Researcher: The target is TrbC, a type-F conjugative transfer system pilin assembly protein from Glaesserella parasuis: MSSSVYAKEFKATEPLNLSENEMAYFVSFSIPEQQIVTLIKAAERRNIPIYLNGLVKNDMGATAKAILYLAQKYDIKGVLVDPVRFQHYGINAVPALVKKCGDKFDLVVGNVDIDYALELIRTEGDCK

The starting nanobody, numbered sequentially like the target: QVQLVESGGGLVQPGRSLRLSCAASGYTLSGFIVAWYRQAPGKQRELVASIDSDGDTDYADSVKGRFTISRDNGKNTVYLQMNSLKPEDTAVYYCNVNFAGYWGQGTQVTVSS

Predicted complex (target, then binder):
């Protein structure tokens, strides 16, 4: 993630619209296009929101165009930009899956199938 | 559950103005980038204007100087003021929050003599 955080700050100190129970999937455009689209579609099928750590080239217009391009070319719905959520869950590597339950959360990092990640949480996590 | 409701569209003559509203329920807009897009019949959806949480804006070249995006965080609403409307502005207009996959039904703007 070469530049997304440091030039256009998000003002919130805590993620907006944080619920007691949520799942969140974290990706980056550093992941090759075909691969990131596969990951996005997998999360979409499970109604899991997908987050990016920042703006493309720290530019709103460039980010909107990039996401619209992927949405129209690959029939994805979209992705969210929420560096505060990355910080909140301590996301240092992508892709990563979070499952939150109340004040706790489980984190699975790595390029693994989302169903496999959910199974790891179910068998070994706090947010089964 | 997030609902985005666009309103304010209509049929107007060239040179006239319209003000579109984007209101959200179940989702706070104030900390996020909000953008207006439009889609004319037979064309792909295109970005029109965007505004960040600081009030910084960006516009498509085709609307610069004519359209103004603004936000009222107290009402959880974003606006698009469209002045000097032209027939090529005819489209369904959609607002979108934080580049998300939640799209409303949009609001139709038709500019015709």
């Amino acid at each position: 993630m070469s530049s997304s955080v440091y030039a256009k700050e998000f003002k919130a100190t805590e993620p907006l619209n944080l619920s007691e129970n949520e799942m969140a999937y974290f990706v980056s455009f550093s992941i090759p296009e075909q691969q990131i689209v596969t990951l996005i579609k997998a999360a979409e099928r499970r109604n899991i929101p997908i987050y990016l750590n920042g703006l493309v080239k720290n530019d709103m217009g460039a980010t909107a165009k990039a996401i619209l391009y992927l949405a129209q070319k690959y029939d994805i719905k979209g992705v969210l930009v929420d560096p505060v959520r990355f910080q909140h869950y301590g996301i240092n590597a992508v892709p990563a899956l979070v499952k939150k339950c109340g004040d706790k959360f489980d984190l699975v990092v790595g390029n693994v199938d989302i169903d496999y990640a959910l199974e790891l949480i179910r068998t070994e996590g706090d947010c089964k | 559950q997030v609902q985005l409701v666009e309103s304010g569209g209509g049929l107007v003559q060239p040179g006239r103005s319209l003000r579109l509203s984007c209101a959200a329920s179940g989702y706070t807009l104030s900390g996020f980038i909000v953008a207006w897009y439009r889609q004319a019949p037979g064309k792909q959806r295109e970005l029109v204007a965007s505004i960040d949480s600081d009030g910084d804006t960006d516009y498509a070249d085709s609307v610069k100087g004519r359209f103004t995006i603004s936000r009222d965080n107290g009402k959880n609403t974003v606006y698009l003021q469209m002045n000097s409307l032209k027939p090529e502005d005819t489209a369904v207009y959609y607002c979108n929050v934080n580049f998300a996959g939640y799209w409303g039904q949009g609001t139709q703007v038709t500019v015709s003599s």

Where does it sit?

Modeller: Its CDR3 and framework meet the target's Met60–Gln72 helical stretch and Val79–Val81 strand, while CDR1 and CDR2 reach the loop spanning Lys8 to Asn17. All structures and binding effects here are predictions, untested by experiment.

Researcher: Binder Val97 has no steady contact, while Phe99 touches target Leu55, Thr63, Ala64, Ile67, Val79 and Val81. Are V97W and F99V likely to reinforce the interaction?

Modeller: No, likely greatly undermined, with no reliable pose. Valine may underfill the hydrophobic site, or tryptophan may crowd CDR3.

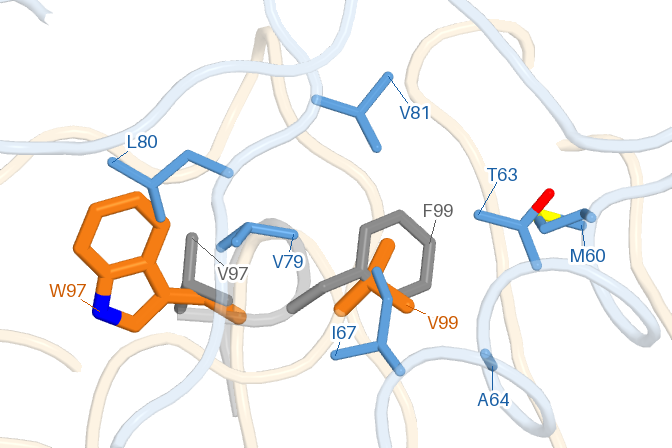
V97W and F99V near target Ile67 and Val81, with old side chains gray, new ones orange and target residues blue. Here and below, any dashes link polar atoms that lie close in one sampled model; the text counts only contacts that most of the models share.

Researcher: CDR1's Tyr27 rests on target Asn17, which Thr28 grazes. Does Y27T with T28L improve binding?

Modeller: No, a large predicted regression, without a trustworthy pose. Threonine may be too short for Asn17, though either swap could be responsible.

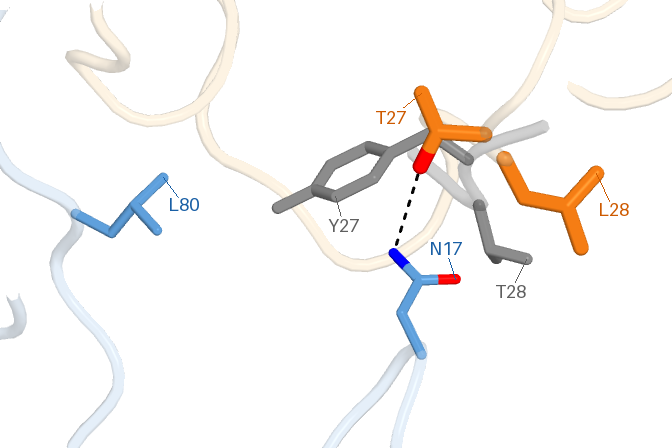
Y27T and T28L with target Asn17 and Leu80.

Researcher: CDR3's Ala100 brushes target Lys77, Val79 and Leu80. Would binding be better or worse after Y27H with A100S?

Modeller: Better, by prediction, making this the incumbent, our best so far. His27 keeps the Asn17 packing and adds a hydrogen bond, while Ser100 remains marginal. That suggests histidine helps, but neither swap is isolated.

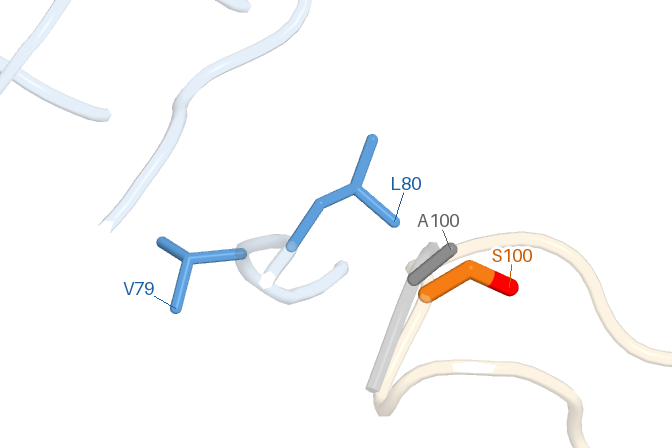
A100S beside target Val79 and Leu80.

Researcher: Binder Asn98 touches target Leu80 and hydrogen-bonds to Val81's backbone; Gly101 skims Lys77 and Gly78. Should N98F with G101L reinforce the interaction?

Modeller: No, it is likely severely undermined, and the pose is uncertain. Phenylalanine lacks asparagine's hydrogen-bonding amide, one possible cause.

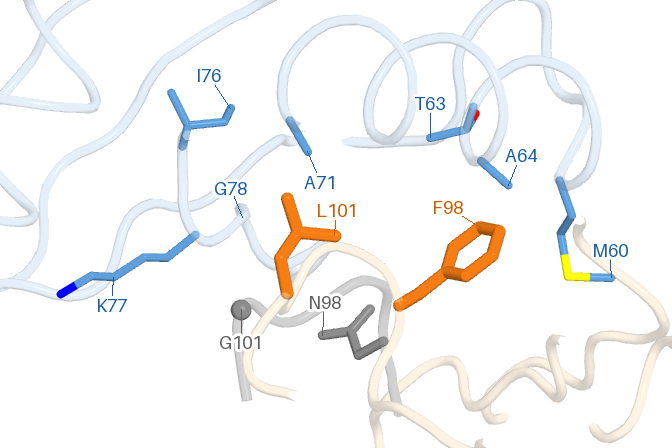
N98F and G101L with target Ala64, Ala71 and Lys77.

Researcher: In CDR2, Ser50 touches target Met60 and Asp56 grazes it. Is S50D with D56H an improvement?

Modeller: No, a large predicted regression. Asp50 gains a salt bridge to target Lys8 and His56 hydrogen-bonds to Tyr6, but binder Asp52 leaves Met60. Charge beside greasy methionine may cost more than those bonds repay.

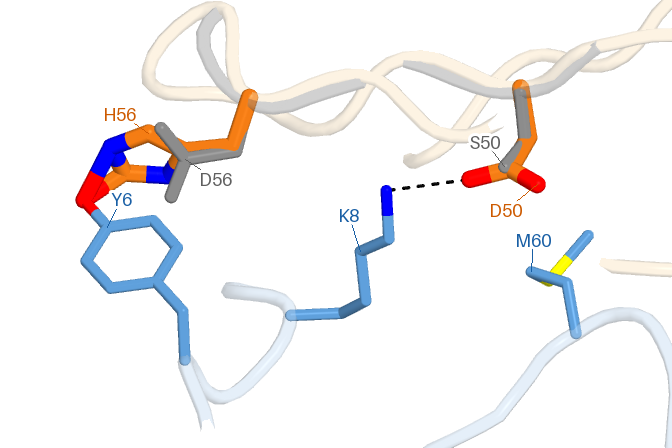
S50D and D56H with target Tyr6, Lys8 and Met60.

Researcher: With binder Ser50 on Met60 and Gly101 hardly engaged, how would S50L with G101L fare?

Modeller: Far better, in the model; it becomes the incumbent. Leu50 stays on Met60. Leu101 nestles among target Ile67, Ala71, Ile76, Lys77 and Val79, pairing backbones with Val79, and binder Tyr102 hydrogen-bonds to Gly78. Filling that largely hydrophobic pocket plausibly helps, and casts suspicion on N98F earlier.

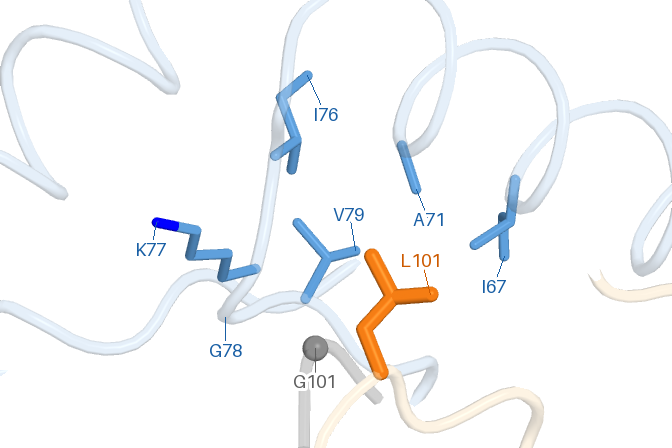
G101L with target Ile67, Ala71, Ile76 and Val79.

Researcher: Binder Leu50 lies against Met60. Is L50P likely to reinforce the interaction?

Modeller: No, likely left about as is, so leucine stays. Proline still touches Met60, while a shifted pose trades the nanobody's N-terminal contacts for others. Either nonpolar side chain seems adequate.

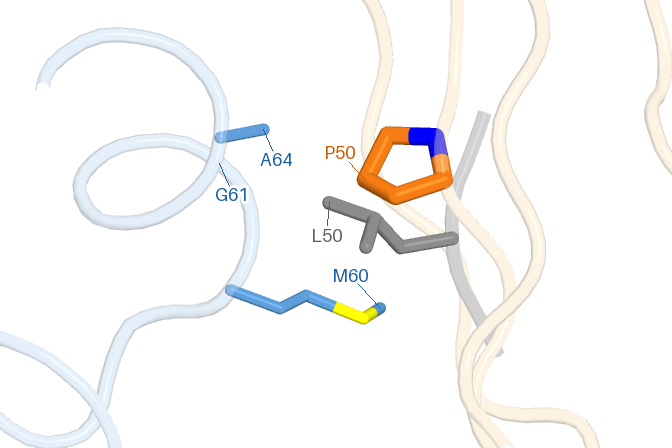
L50P near target Met60, Gly61 and Ala64.

Researcher: Binder Leu101 occupies the pocket by Ile67 and Ile76. Does L101Y improve binding?

Modeller: No, a steep predicted regression. Tyrosine lies along target Lys77 to Leu80, losing the pocket and backbone pairing. It is probably too bulky.

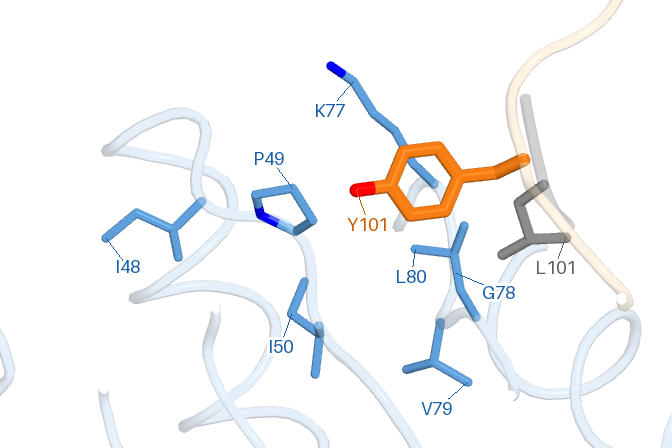
L101Y with target Lys77, Gly78, Val79 and Leu80.

Researcher: Binder Ser53 hydrogen-bonds to target Lys8's backbone and touches Lys11, while Leu101 pairs with Val79. Better or worse after S53I with L101P?

Modeller: Worse, by prediction. Ile53 contacts target Glu9, Phe10 and Lys11 without the hydrogen bond. Pro101 leaves the pocket and has no backbone NH to offer Val79. Both losses may matter.

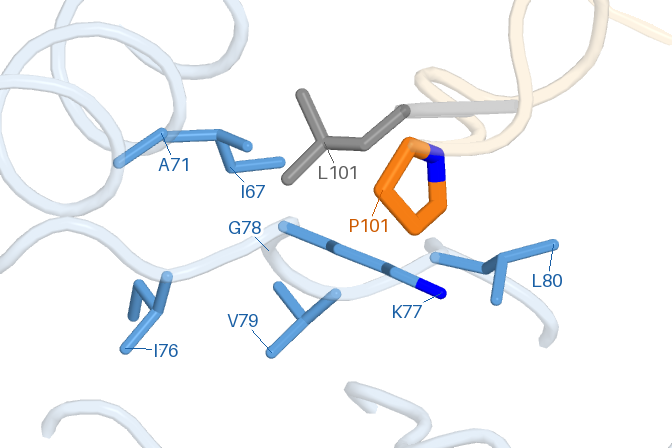
L101P with target Ile67, Lys77 and Val79.

Researcher: Binder Val97 now touches target Leu16. Should V97N reinforce the interaction?

Modeller: No, it is likely sharply undermined. Asparagine makes no lasting contact, the pose moves, and binder Gln1 and Val2 release Asn17 and Leu16. A polar amide seems a poor partner for leucine.

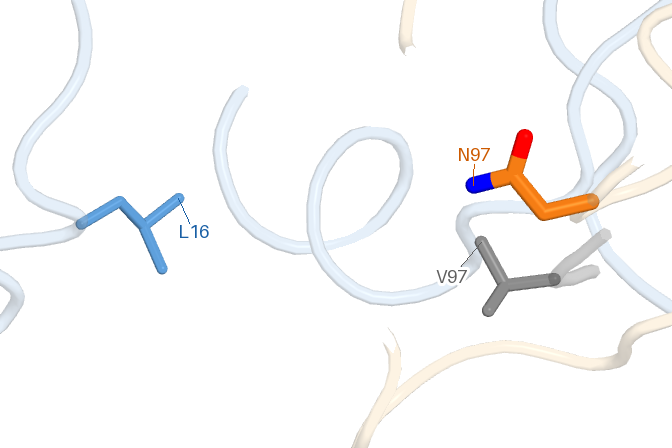
V97N beside target Leu16.

Researcher: Ser53 holds the target's Lys8 loop and Leu101 its pocket. Is S53N with L101R an improvement?

Modeller: No, a large predicted regression. The pose shifts, Asn53 disengages, and Arg101 hydrogen-bonds to target Asn47 and touches Lys77. Its charge probably keeps it outside the pocket.

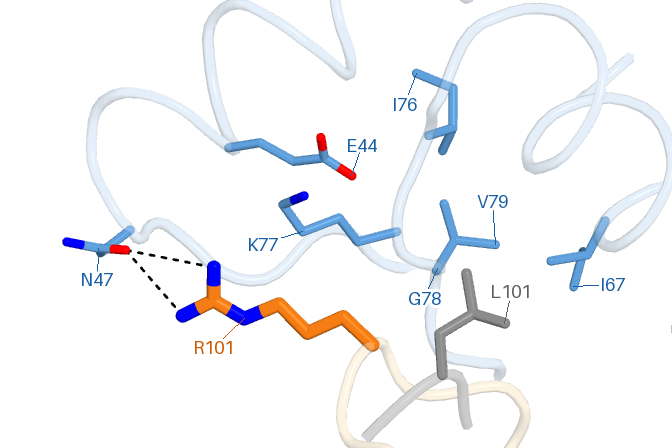
L101R with target Asn47, Ile67 and Lys77.

Researcher: Binder Phe99 now spans target Leu55, Met60, Thr63, Ala64, Ile67 and Val81, near Leu101's pocket. Better or worse after F99L with L101F?

Modeller: Much worse, the model indicates. Leu99 misses Leu55 and Met60; Phe101 reaches the pocket but loses Val79. Shape apparently matters as well as hydrophobicity.

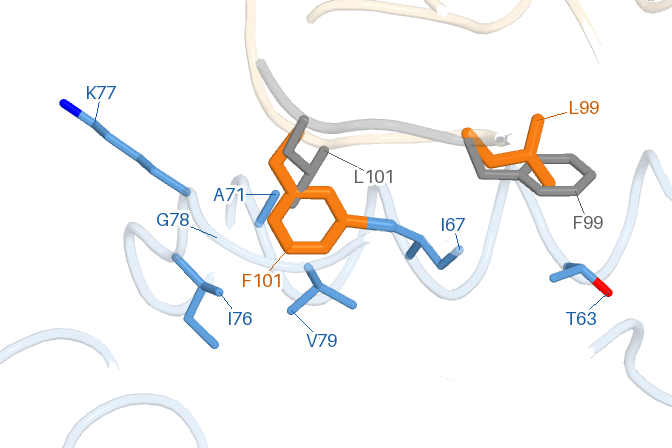
F99L and L101F with target Thr63, Ile67 and Ile76.

Researcher: CDR1's Ile33 touches target Glu9, Phe10 and Met60. With Leu101 in its pocket, are I33R and L101R likely to reinforce the interaction?

Modeller: No, likely greatly undermined, with no dependable pose. Both put charge where nonpolar side chains fit, a plausible cost.

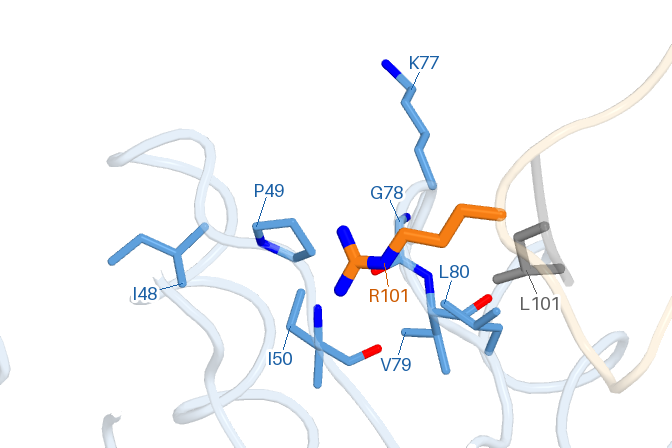
L101R with target Pro49, Lys77 and Val79.

Researcher: Binder Val97 meets Leu16, and Phe99 bridges helix and strand. Does V97T with F99S improve binding?

Modeller: No, a major predicted regression, and no pose is convincing. Both swaps replace hydrophobic surface with hydroxyls, presumably weakening the packing.

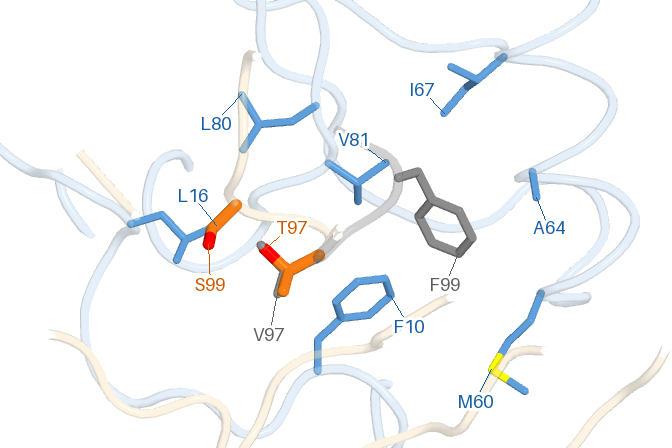
V97T and F99S with target Leu16, Ile67 and Val81.

Researcher: Binder Leu50 and Phe99 both touch Met60. Better or worse after L50Y with F99T?

Modeller: Much worse is the prediction, without a settled pose. Losing the ring fits the other position 99 results, though tyrosine may also crowd Met60.

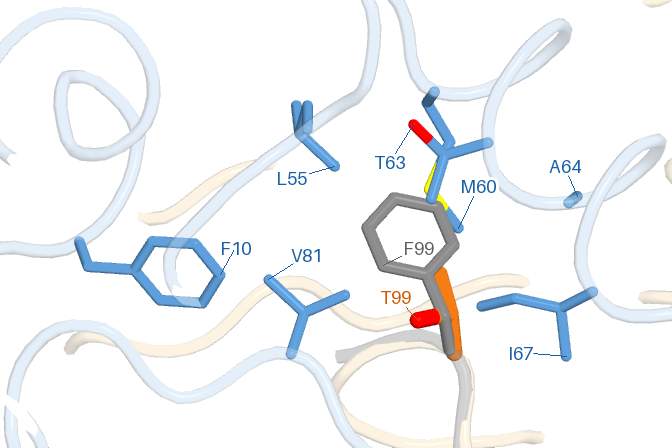
F99T with target Leu55, Met60, Ile67 and Val81.

Researcher: Binder Asp52 touches Met60 and the like-charged target Glu9. Should D52E reinforce the interaction?

Modeller: No, it is likely undermined. Glutamate keeps Met60 and forms a salt bridge with Lys8, while binder Gln1 loses Asn17. These contacts don't clearly explain the decline.

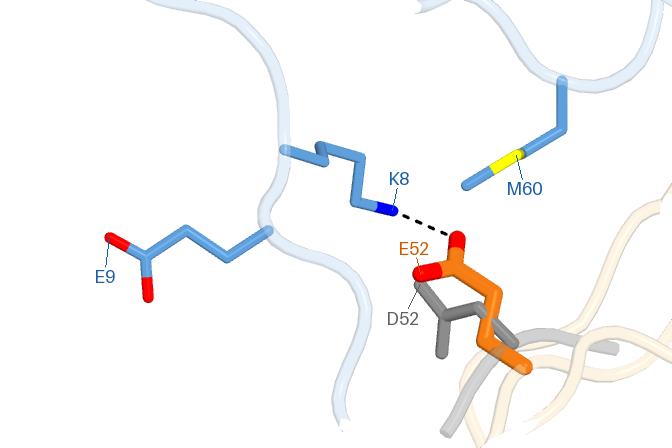
D52E with target Lys8, Glu9 and Met60.

Researcher: Binder Leu101 contacts Ile67, Ala71, Ile76, Lys77 and Val79. Is L101N an improvement?

Modeller: No, a large predicted regression. Asparagine touches only Lys77 and Gly78. Since it is near leucine's size, polarity is the likely problem.

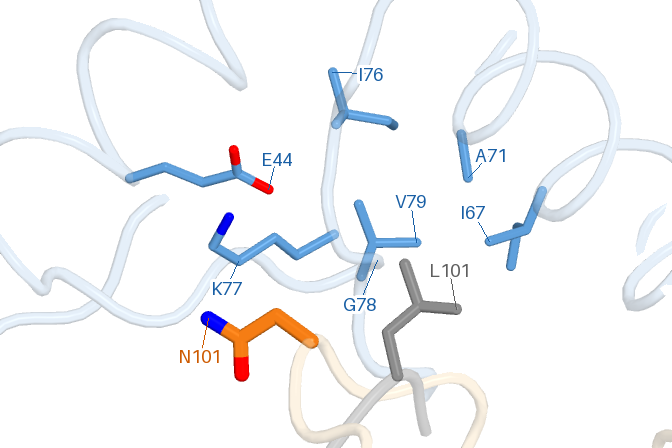
L101N with target Ile67, Lys77 and Gly78.

Researcher: CDR1's Phe32 rests on target Ala12 and Leu16. Better or worse after F32N?

Modeller: Better, by prediction, so it becomes the incumbent. Asn32 keeps only Leu16, which binder Asn98 now touches too. Removing the ring may make room, but that explanation is tentative.

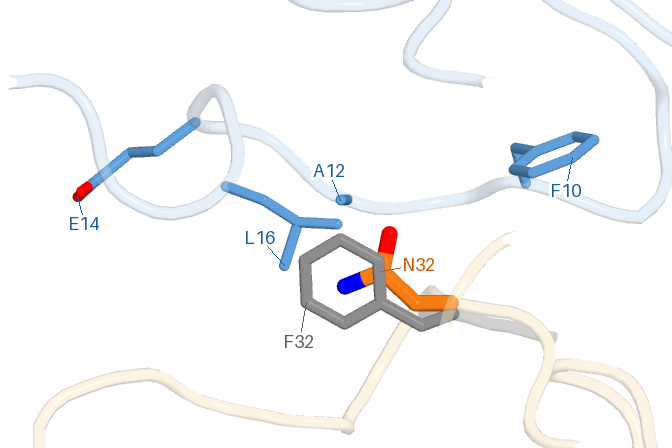
F32N with target Phe10, Ala12 and Leu16.

Researcher: Which design is best overall?

Modeller: The one combining Y27H, F32N, S50L, A100S and G101L, predicted to bind far better than the start, with a confidently modelled interface: QVQLVESGGGLVQPGRSLRLSCAASGHTLSGNIVAWYRQAPGKQRELVALIDSDGDTDYADSVKGRFTISRDNGKNTVYLQMNSLKPEDTAVYYCNVNFSLYWGQGTQVTVSS

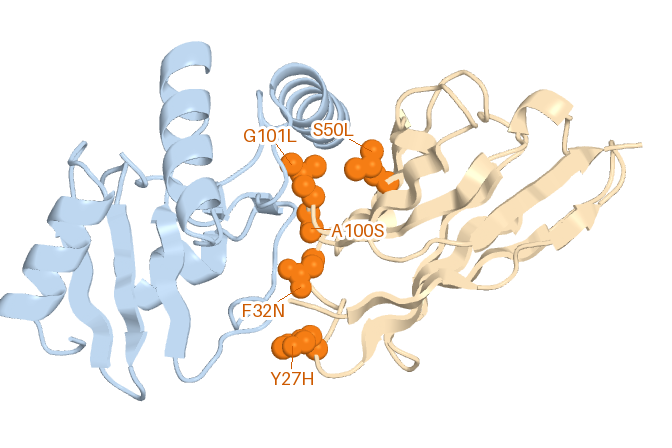
The final complex, with the target pale blue, the binder pale orange and changed side chains as orange spheres.

Researcher: What does this target want from a binder?

Modeller: The predictions favor a hydrophobic CDR3 anchored to the target's strand. Leu101 fills the pocket by Ile67 and Ile76 and pairs with Val79, Asn98 hydrogen-bonds to Val81, and Val97 covers Leu16. Phe99 bridges helix and strand; every variant replacing it fares far worse, though each carries another swap.

Around that core, they favor nonpolar residues at binder positions 33 and 50 against Met60, histidine at 27 for Asn17, asparagine over phenylalanine at 32, and serine at 53 and aspartate at 52 by the Glu9 loop.

Avoid polar side chains at 97, smaller ones at 99, and aromatic, polar or proline replacements at 101. Extra salt bridges to Lys8 are no guarantee either: both variants that add one are predicted to bind worse.